The target is a ribonuclease inhibitor-like protein from Clupeocephala.

Target sequence: MNYASTCRNLILSAAVCGNACHYISSPALRPESITNYTHFNYNSHCVIVLYRLSGCGVTDEGCAALASALRSNPSHLRELDLSWNKLRDSVKLLSDVLQDPHCKLEKLWLRDCGITDEGCAALTSALRSNPSHLRELSLSVNKLRDSVKLLSDVLQDPRCKLEILWLYDCGVTDEGCAALTSALRSNPSHLRELHLFGNKLRDSSRKFLSDLKDDPHYKLETLYY

Starting minibinder sequence: SEAKRLANALIKLLDEQGLSDKEKRLVKRIVEDYSDEEAAEMLKALFRDILHMDDKDIKELLK

Structure prediction before any mutation:
């Protein structure tokens, strides 16, 4: 099997000080080979960006290995794209990493990962317990439905610094939309972009969103619905 | 139109990566449901979210 056919443009960069320097410019990826990332070494001057694992068939074991690697080297990884891997409940392992105060991850893409209600609860709990680093989260194309209310709890928390939230096609209900807008009104300081296209919202919800976007009191620069 | 050019480019890149038909349907709905100006901005946002490409990268792609 040619691993490149399942993962494209995977870029891993690491700069290593001292005697150890390991670079992977185009990794060999198979569903069972995710552990290759658990062996990256780092020091205080290195940044490892795990990039474009989208559609790579990441398994539960792969997700566990990735989470273990992130906990072993939390200060160097800034951006992770795991979109189009059926993580389901295994996303809880990433939430354990996110709640670790040593984790410096700033951007996480989990588009179309089969995120469960339990997974969403774990992610939101982690964001509330360790709110200082994550700035962008994509959960687009996950059937969150009413679980999106848990994200509203995160957004209204003044310790949450999230700036960009992607919720395209998540089954967001009118009730969920109301919770999100209420959270933004109570904590207007950080979120700049909210992406809600593809959710079946009634005209009353669209009106609330339009009013929020037009209100100069908020930092919300981008709102698509 | 700019929105149609952006949509065609994005769909082509998604096909090359073997990515979900769900994303392609979303792209088509944006072109159908929004004005050209609004759709273009939404599609640029999808380039950022899906492909991590900024406006400069998109401009080079469309040349």
């Amino acid at each position: 099997m040619n691993y490149a056919s399942t993962c494209r443009n995977l870029i891993l960069s690491a700069a290593v000080c001292g005697n150890a320097c390991h670079y992977i410019s185009s990794p060999a990826l198979r569903p069972e080979s995710i552990t290759n990332y658990t062996h990256f070494n780092y020091n205080s001057h290195c940044v490892i960006v795990l990039y474009r694992l989208s559609g790579c068939g990441v398994t539960d074991e792969g997700c566990a290995a990735l989470a273990s690697a992130l906990r072993s080297n939390p200060s160097h990884l800034r951006e992770l794209d795991l979109s189009w891997n059926k993580l389901r409940d295994s996303v809880k392992l990433l939430s354990d990493v996110l709640q670790d105060p040593h984790c410096k991850l700033e951007k996480l893409w989990l588009r179309d990962c089969g995120i469960t209600d339990e997974g969403c609860a774990a992610l939101t709990s982690a964001l509330r317990s360790n709110p200082s680093h994550l700035r962008e989260l994509s959960l687009s194309v996950n059937k969150l439905r009413d679980s999106v209310k848990l994200l509203s709890d995160v957004l209204q928390d003044p310790r949450c610094k999230l700036e960009i939230l992607w919720l395209y096609d998540c089954g967001v209900t009118d009730e969920g939309c109301a919770a999100l807008t209420s959270a933004l009104r109570s904590n207007p300081s950080h979120l700049r972009e909210l992406h809600l296209f593809g959710n079946k919202l009634r005209d009353s919800s669209r009106k609330f969103l339009s009013d929020l976007k037009d209100d100069p009191h908020y930092k919300l620069e981008t709102l698509y619905y | 139109s700019e929105a149609k050019r952006l949509a065609n480019a994005l769909i082509k890149l998604l096909d090359e990566q073997g990515l979900s038909d769900k994303e392609k349907r979303l792209v088509k709905r944006i072109v159908e449901d929004y004005s050209d100006e609004e759709a273009a901005e939404m599609l640029k946002a999808l380039f950022r979210d899906i492909l991590h490409m900024d406006d400069k990268d998109i401009k080079e792609l469309l040349k």

Every structure and binding outcome described here was predicted by computation, and none was measured.

## Variant 1: H52G

Mutating the binder's H to G at position 52 was predicted to weaken binding sharply. From a loop, the histidine had hydrogen-bonded to the target's D81 and rested against both D81 and W109. Glycine made no lasting contact, and the binder shifted. Losing the side chain probably removed an anchor, and glycine may also have loosened the loop.

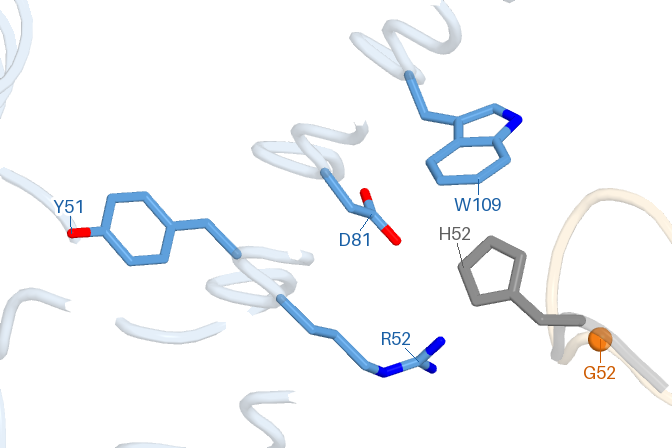
The H52G mutation near target residues R52, D81 and W109, with the old side chain in gray, the new one in orange and the target's residues in blue. In every panel, a dashed line is a polar contact in that particular model; only those that persist from model to model count as bonds in the text.

## Variant 2: I30V

With I changed to V at position 30, the variant scored level with the working design, still the starting sequence. Both side chains reached from the binder's second helix to the target's F197. Valine is one carbon smaller, but apparently still offered that ring enough hydrophobic surface.

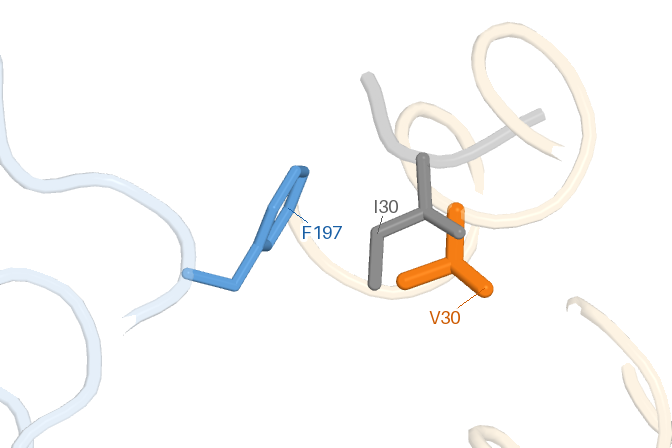
The I30V mutation beside the target's F197.

## Variant 3: E23W

Changing E to W at position 23 left predicted binding about the same. The glutamate, on helix 2, had touched the target's W84 and formed a salt bridge with R111. Tryptophan spread across W84, R111, D112 and V141 and hydrogen-bonded to D112. However, the binder moved, breaking its R48 salt bridge to target E193 and its D49 hydrogen bond to target S138. Gains and losses may have cancelled, and E23 stayed.

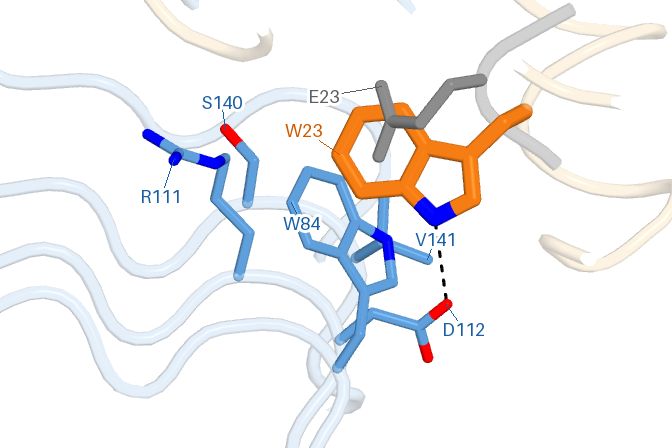
The E23W mutation among target residues W84, R111, D112 and V141.

## Variant 4: E16Q

The model found the binder no more or less likely to bind after E to Q at position 16. Neither residue held a steady contact with the target from this spot on helix 1, which probably explains why removing the charge mattered so little.

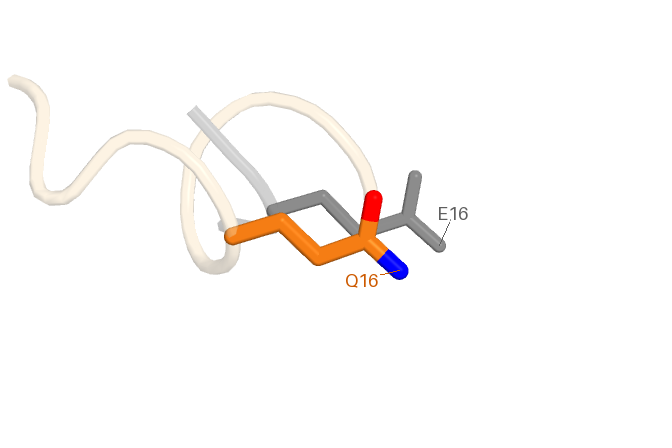
The E16Q mutation, with no target residue near enough to be shown.

## Variant 5: M42K

Replacing M with K at position 42 was predicted to strengthen binding, and this variant became the working design. Like methionine, lysine lay against the target's F197 and Y224 from helix 3, as its long hydrocarbon stem allows.

The differences appeared elsewhere as the binder repositioned. Its S20 and E23 gained hydrogen bonds to target D112 and W84, respectively, while its K22 came close to the similarly charged target K86. Binder residues L26, R29 and Y34 left F197. The benefit may have come from this new seating, since the contacts at position 42 alone did not explain it.

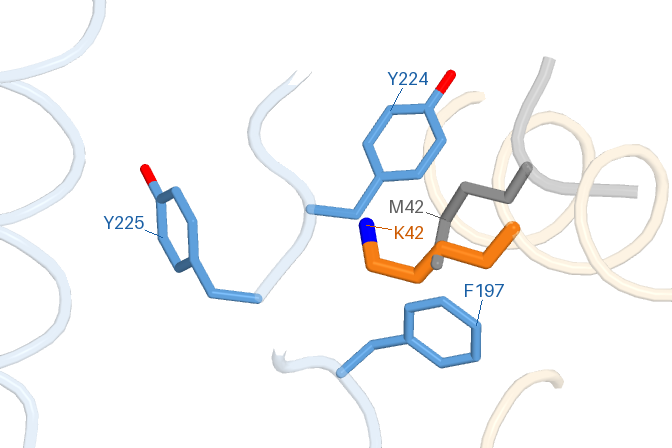
The M42K mutation with target residues F197, Y224 and Y225.

## Variant 6: E41P

A mutation from E to P at position 41 scored above the working design and was carried forward along with K42. Both glutamate and proline touched the target's Y224, so the contacts offered no clear reason. Proline's ring often sits well against aromatic side chains, and its rigidity can suit the early part of a helix. Either might have helped here in helix 3.

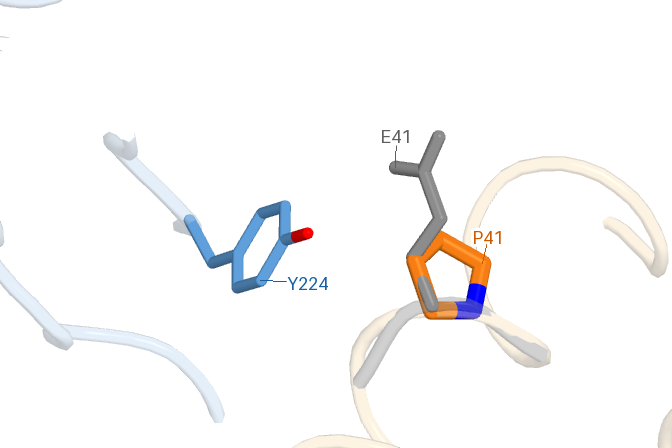
The E41P mutation next to the target's Y224.

## Variant 7: L19Q

Going from L to Q at position 19 made the binder less likely to bind, by the model. This loop residue stayed in contact with the target's W84, and binder H52 picked up a contact with target W109. A polar amide is probably a poorer partner than leucine for tryptophan's broad ring, even when it reaches the same place.

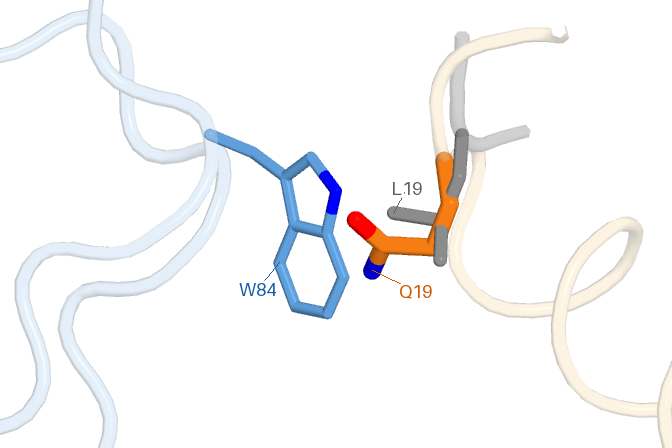
The L19Q mutation beside the target's W84.

## Variant 8: D49I

The variant with D changed to I at position 49 scored far below the working design. On helix 3, aspartate had nestled among the target's R111, W166 and Y168, forming a salt bridge with R111 and a hydrogen bond with Y168, despite the negative E136 nearby.

Isoleucine touched the same residues plus W109 and kept a backbone hydrogen bond to R111, while binder H52 also reached W109. The salt bridge and the bond to Y168 disappeared, though. Placing a purely hydrophobic side chain among these polar groups likely left them without a partner.

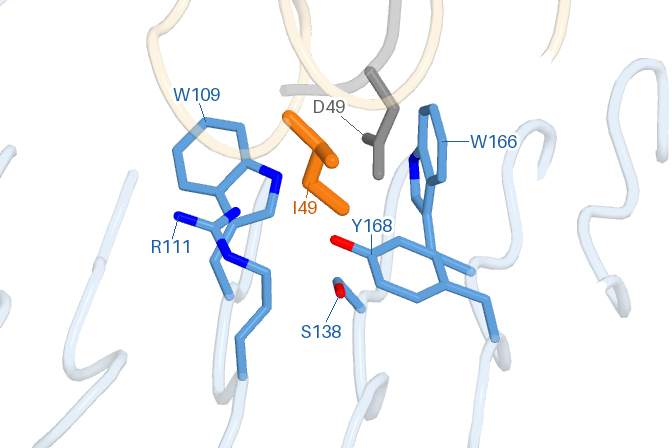
The D49I mutation amid target residues W109, R111, W166 and Y168.

## Variant 9: I50K

Predicted binding fell steeply when I became K at position 50. Isoleucine, on helix 3, had leaned on the target's W84. Lysine touched both W84 and Y168, and binder H52 again met target W109, but binder S20 lost its hydrogen bond to target D112. The likely problem was a positive charge in a hydrophobic spot close to the target's positive R111.

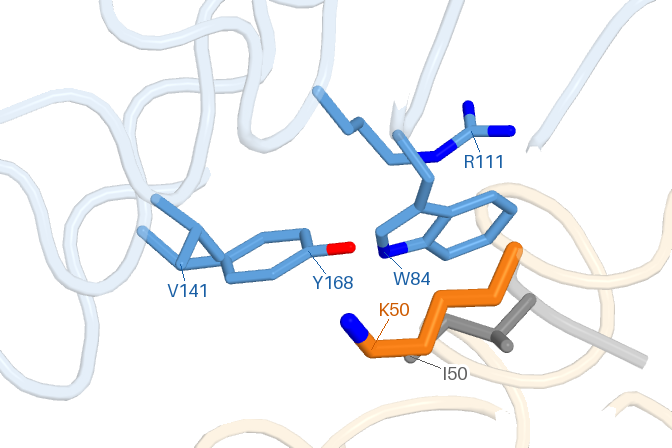
The I50K mutation with target residues W84, R111 and Y168.

## Variant 10: K42L

Swapping K for L at position 42 produced a variant that scored about even with the working design. Lysine had by now been contacting the target's F197, Y224 and Y225, and leucine kept F197 and Y224. With P41 present, at least, neither the charge nor the reach to Y225 seemed essential. K42 was retained.

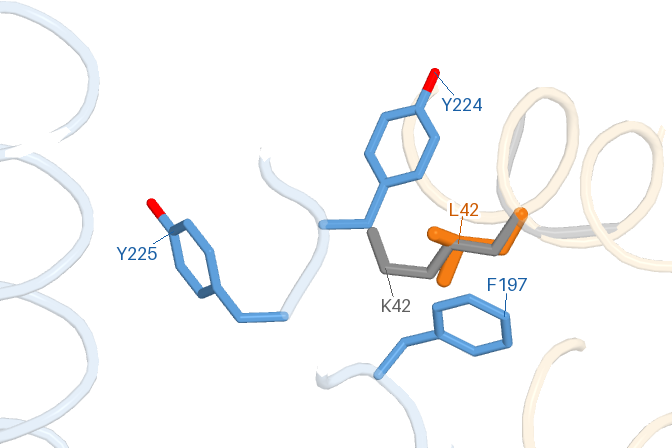
The K42L mutation facing target residues F197, Y224 and Y225.

## Variant 11: L46M

An L to M mutation at position 46 had little effect on predicted binding. Methionine took over leucine's contacts from helix 3 to the target's Y168 and F197, and binder E23 gained a contact with target V141. These rings seemed to accept either hydrophobic side chain, and the working design kept leucine.

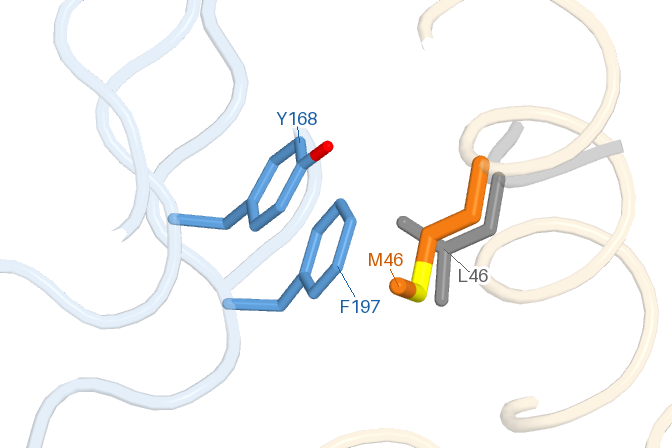
The L46M mutation near the target's Y168 and F197.

## Variant 12: A45R

By the model, changing A to R at position 45 made the binder far less likely to bind. Alanine's methyl group had fitted against the target's W166 and Y224. With arginine, the model could not place the binder reliably, so there were no trustworthy new contacts to compare. A long, charged side chain probably did not fit where helix 3 approached the target so closely.

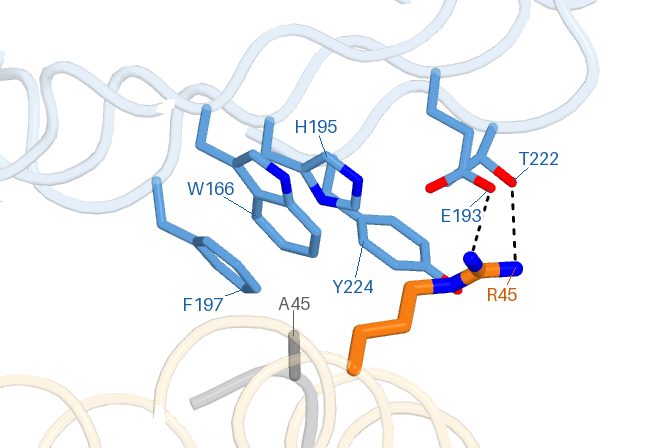
The A45R mutation with target residues W166, E193, F197 and Y224.

## Variant 13: D49S

Substituting S for D at position 49 was predicted to weaken binding. Serine hydrogen-bonded to the target's R111 and touched W166, but lacked aspartate's salt bridge and its hold on Y168.

The binder also shifted. Its E23 moved away from target D112 and paired with R111, and its L26 and R29 returned to target F197. Meanwhile, binder L26 left target Y168 and binder Y34 lost its hydrogen bond to the backbone of target Y225. Serine supplied polarity but was probably too short to fill the site.

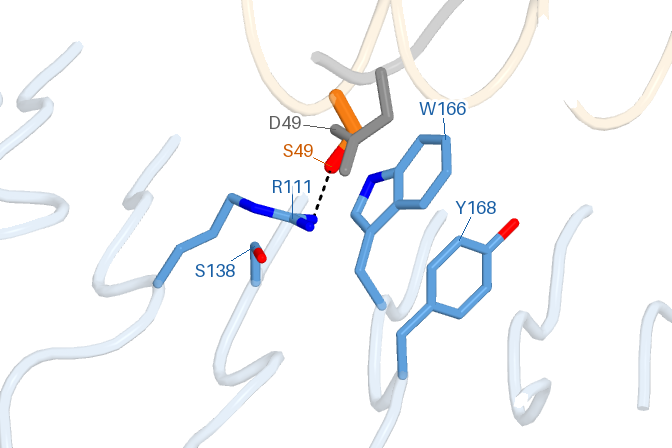
The D49S mutation near target residues R111, W166 and Y168.

## Variant 14: K22R

Exchanging K for R at position 22 scored neither above nor below the working design. Lysine, on helix 2, had formed a salt bridge with the target's D112 and touched V141, with the positive K86 close by. Arginine preserved the bridge and the V141 contact, hydrogen-bonded to the V141 backbone and reached K143. These additions brought no predicted advantage, so lysine stayed.

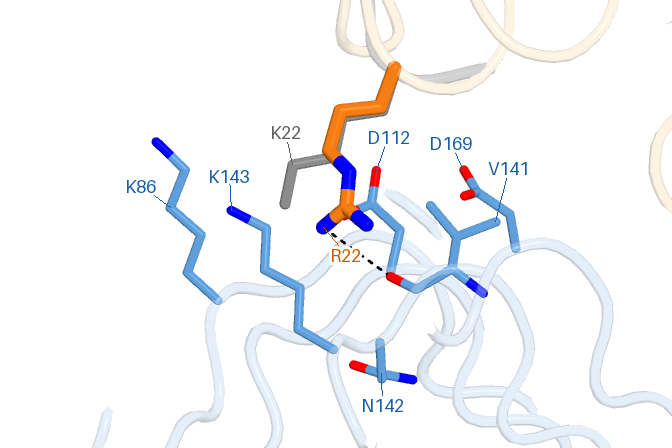
The K22R mutation among target residues K86, D112, V141 and K143.

## Variant 15: D49H

Predicted binding held roughly steady with D mutated to H at position 49. Histidine gave up the salt bridge and the hydrogen bond to the target's Y168, but hydrogen-bonded to S138, kept the backbone bond to R111 and nestled against W109, R111, W166 and Y168. Binder E23 moved away from target D112, touched V141 and formed its own hydrogen bond to Y168.

D49 remained in the working design, although a negative charge was evidently optional. Taken with isoleucine and serine, this suggested that the site needed both polarity and enough bulk.

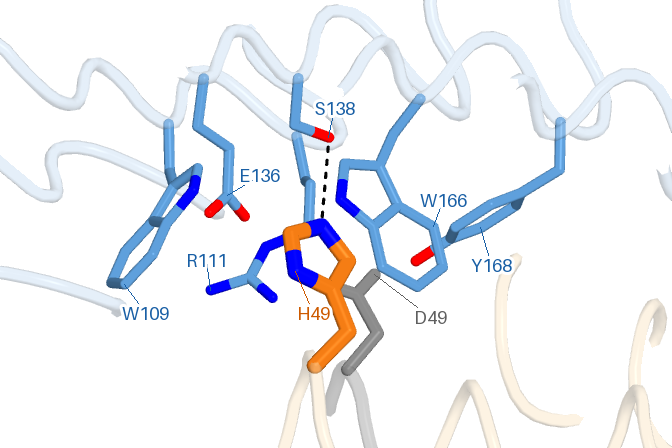
The D49H mutation with target residues W109, R111, S138, W166 and Y168.

## Variant 16: K22H

The model rated a K to H mutation at position 22 about as likely to bind as the working design. Histidine replaced the salt bridge to the target's D112 with a hydrogen bond, still touched V141 and avoided the like-charge pairing with K86. A hydrogen-bonding partner for D112 appeared sufficient, and the mutation was not carried forward.

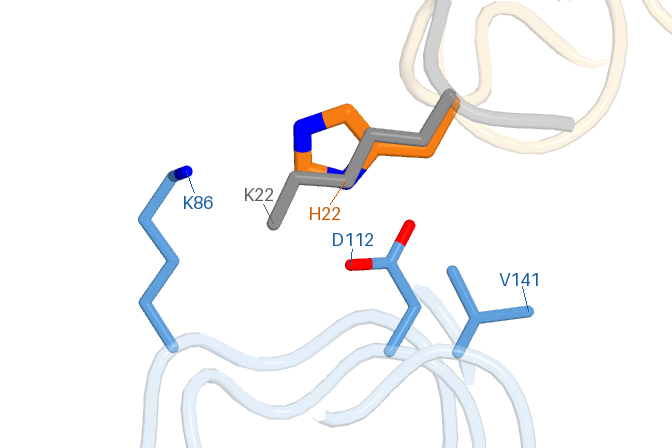
The K22H mutation beside target residues K86, D112 and V141.

## What this target wants

The best design overall carried M to K at position 42 and E to P at position 41. It scored far above the starting sequence, with a confidently predicted interface.

Final sequence: SEAKRLANALIKLLDEQGLSDKEKRLVKRIVEDYSDEEAAPKLKALFRDILHMDDKDIKELLK

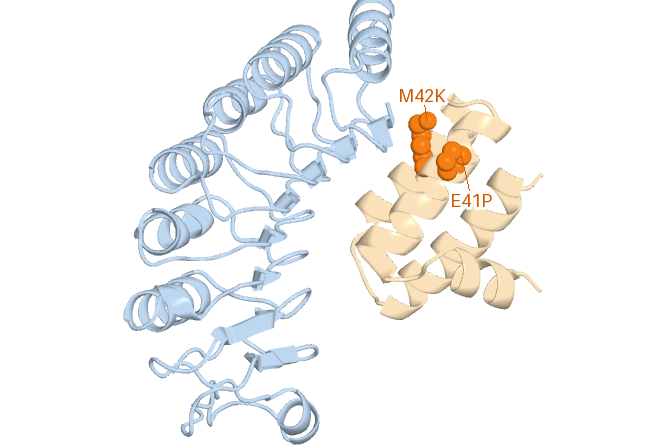
The final complex, with the target in pale blue, the binder in pale orange and the side chains that differ from the start as orange spheres.

The predictions favored a binder that covered the target's exposed aromatic residues with well-fitting side chains. On the binder, that meant hydrophobic L19 and I50 against target W84, small A45 against W166 and Y224, and P41 against Y224. Position 42 did best with K, which L matched alongside P41. Position 46 accepted L or M against Y168 and F197, and position 30 accepted I or V against F197 in the starting design.

Polar contacts completed the modelled interface. Binder position 49 favored D or H, able to hydrogen-bond while filling the space by target R111, W166 and Y168. Position 22 accepted K, R or H as a partner for target D112. The binder's H52 was worth keeping, though its partner changed from target D81 to target R52. Salt bridges from binder R29, D33 and R48 to target D169, K200 and E193, respectively, were also present, but no mutation tested them directly.

The predictions argued against a long, charged residue at binder position 45, lysine at 50, a polar replacement at 19, a purely hydrophobic or very short side chain at 49, and glycine at 52. Adding contacts, as W23 and R22 did, was not in itself enough to strengthen predicted binding.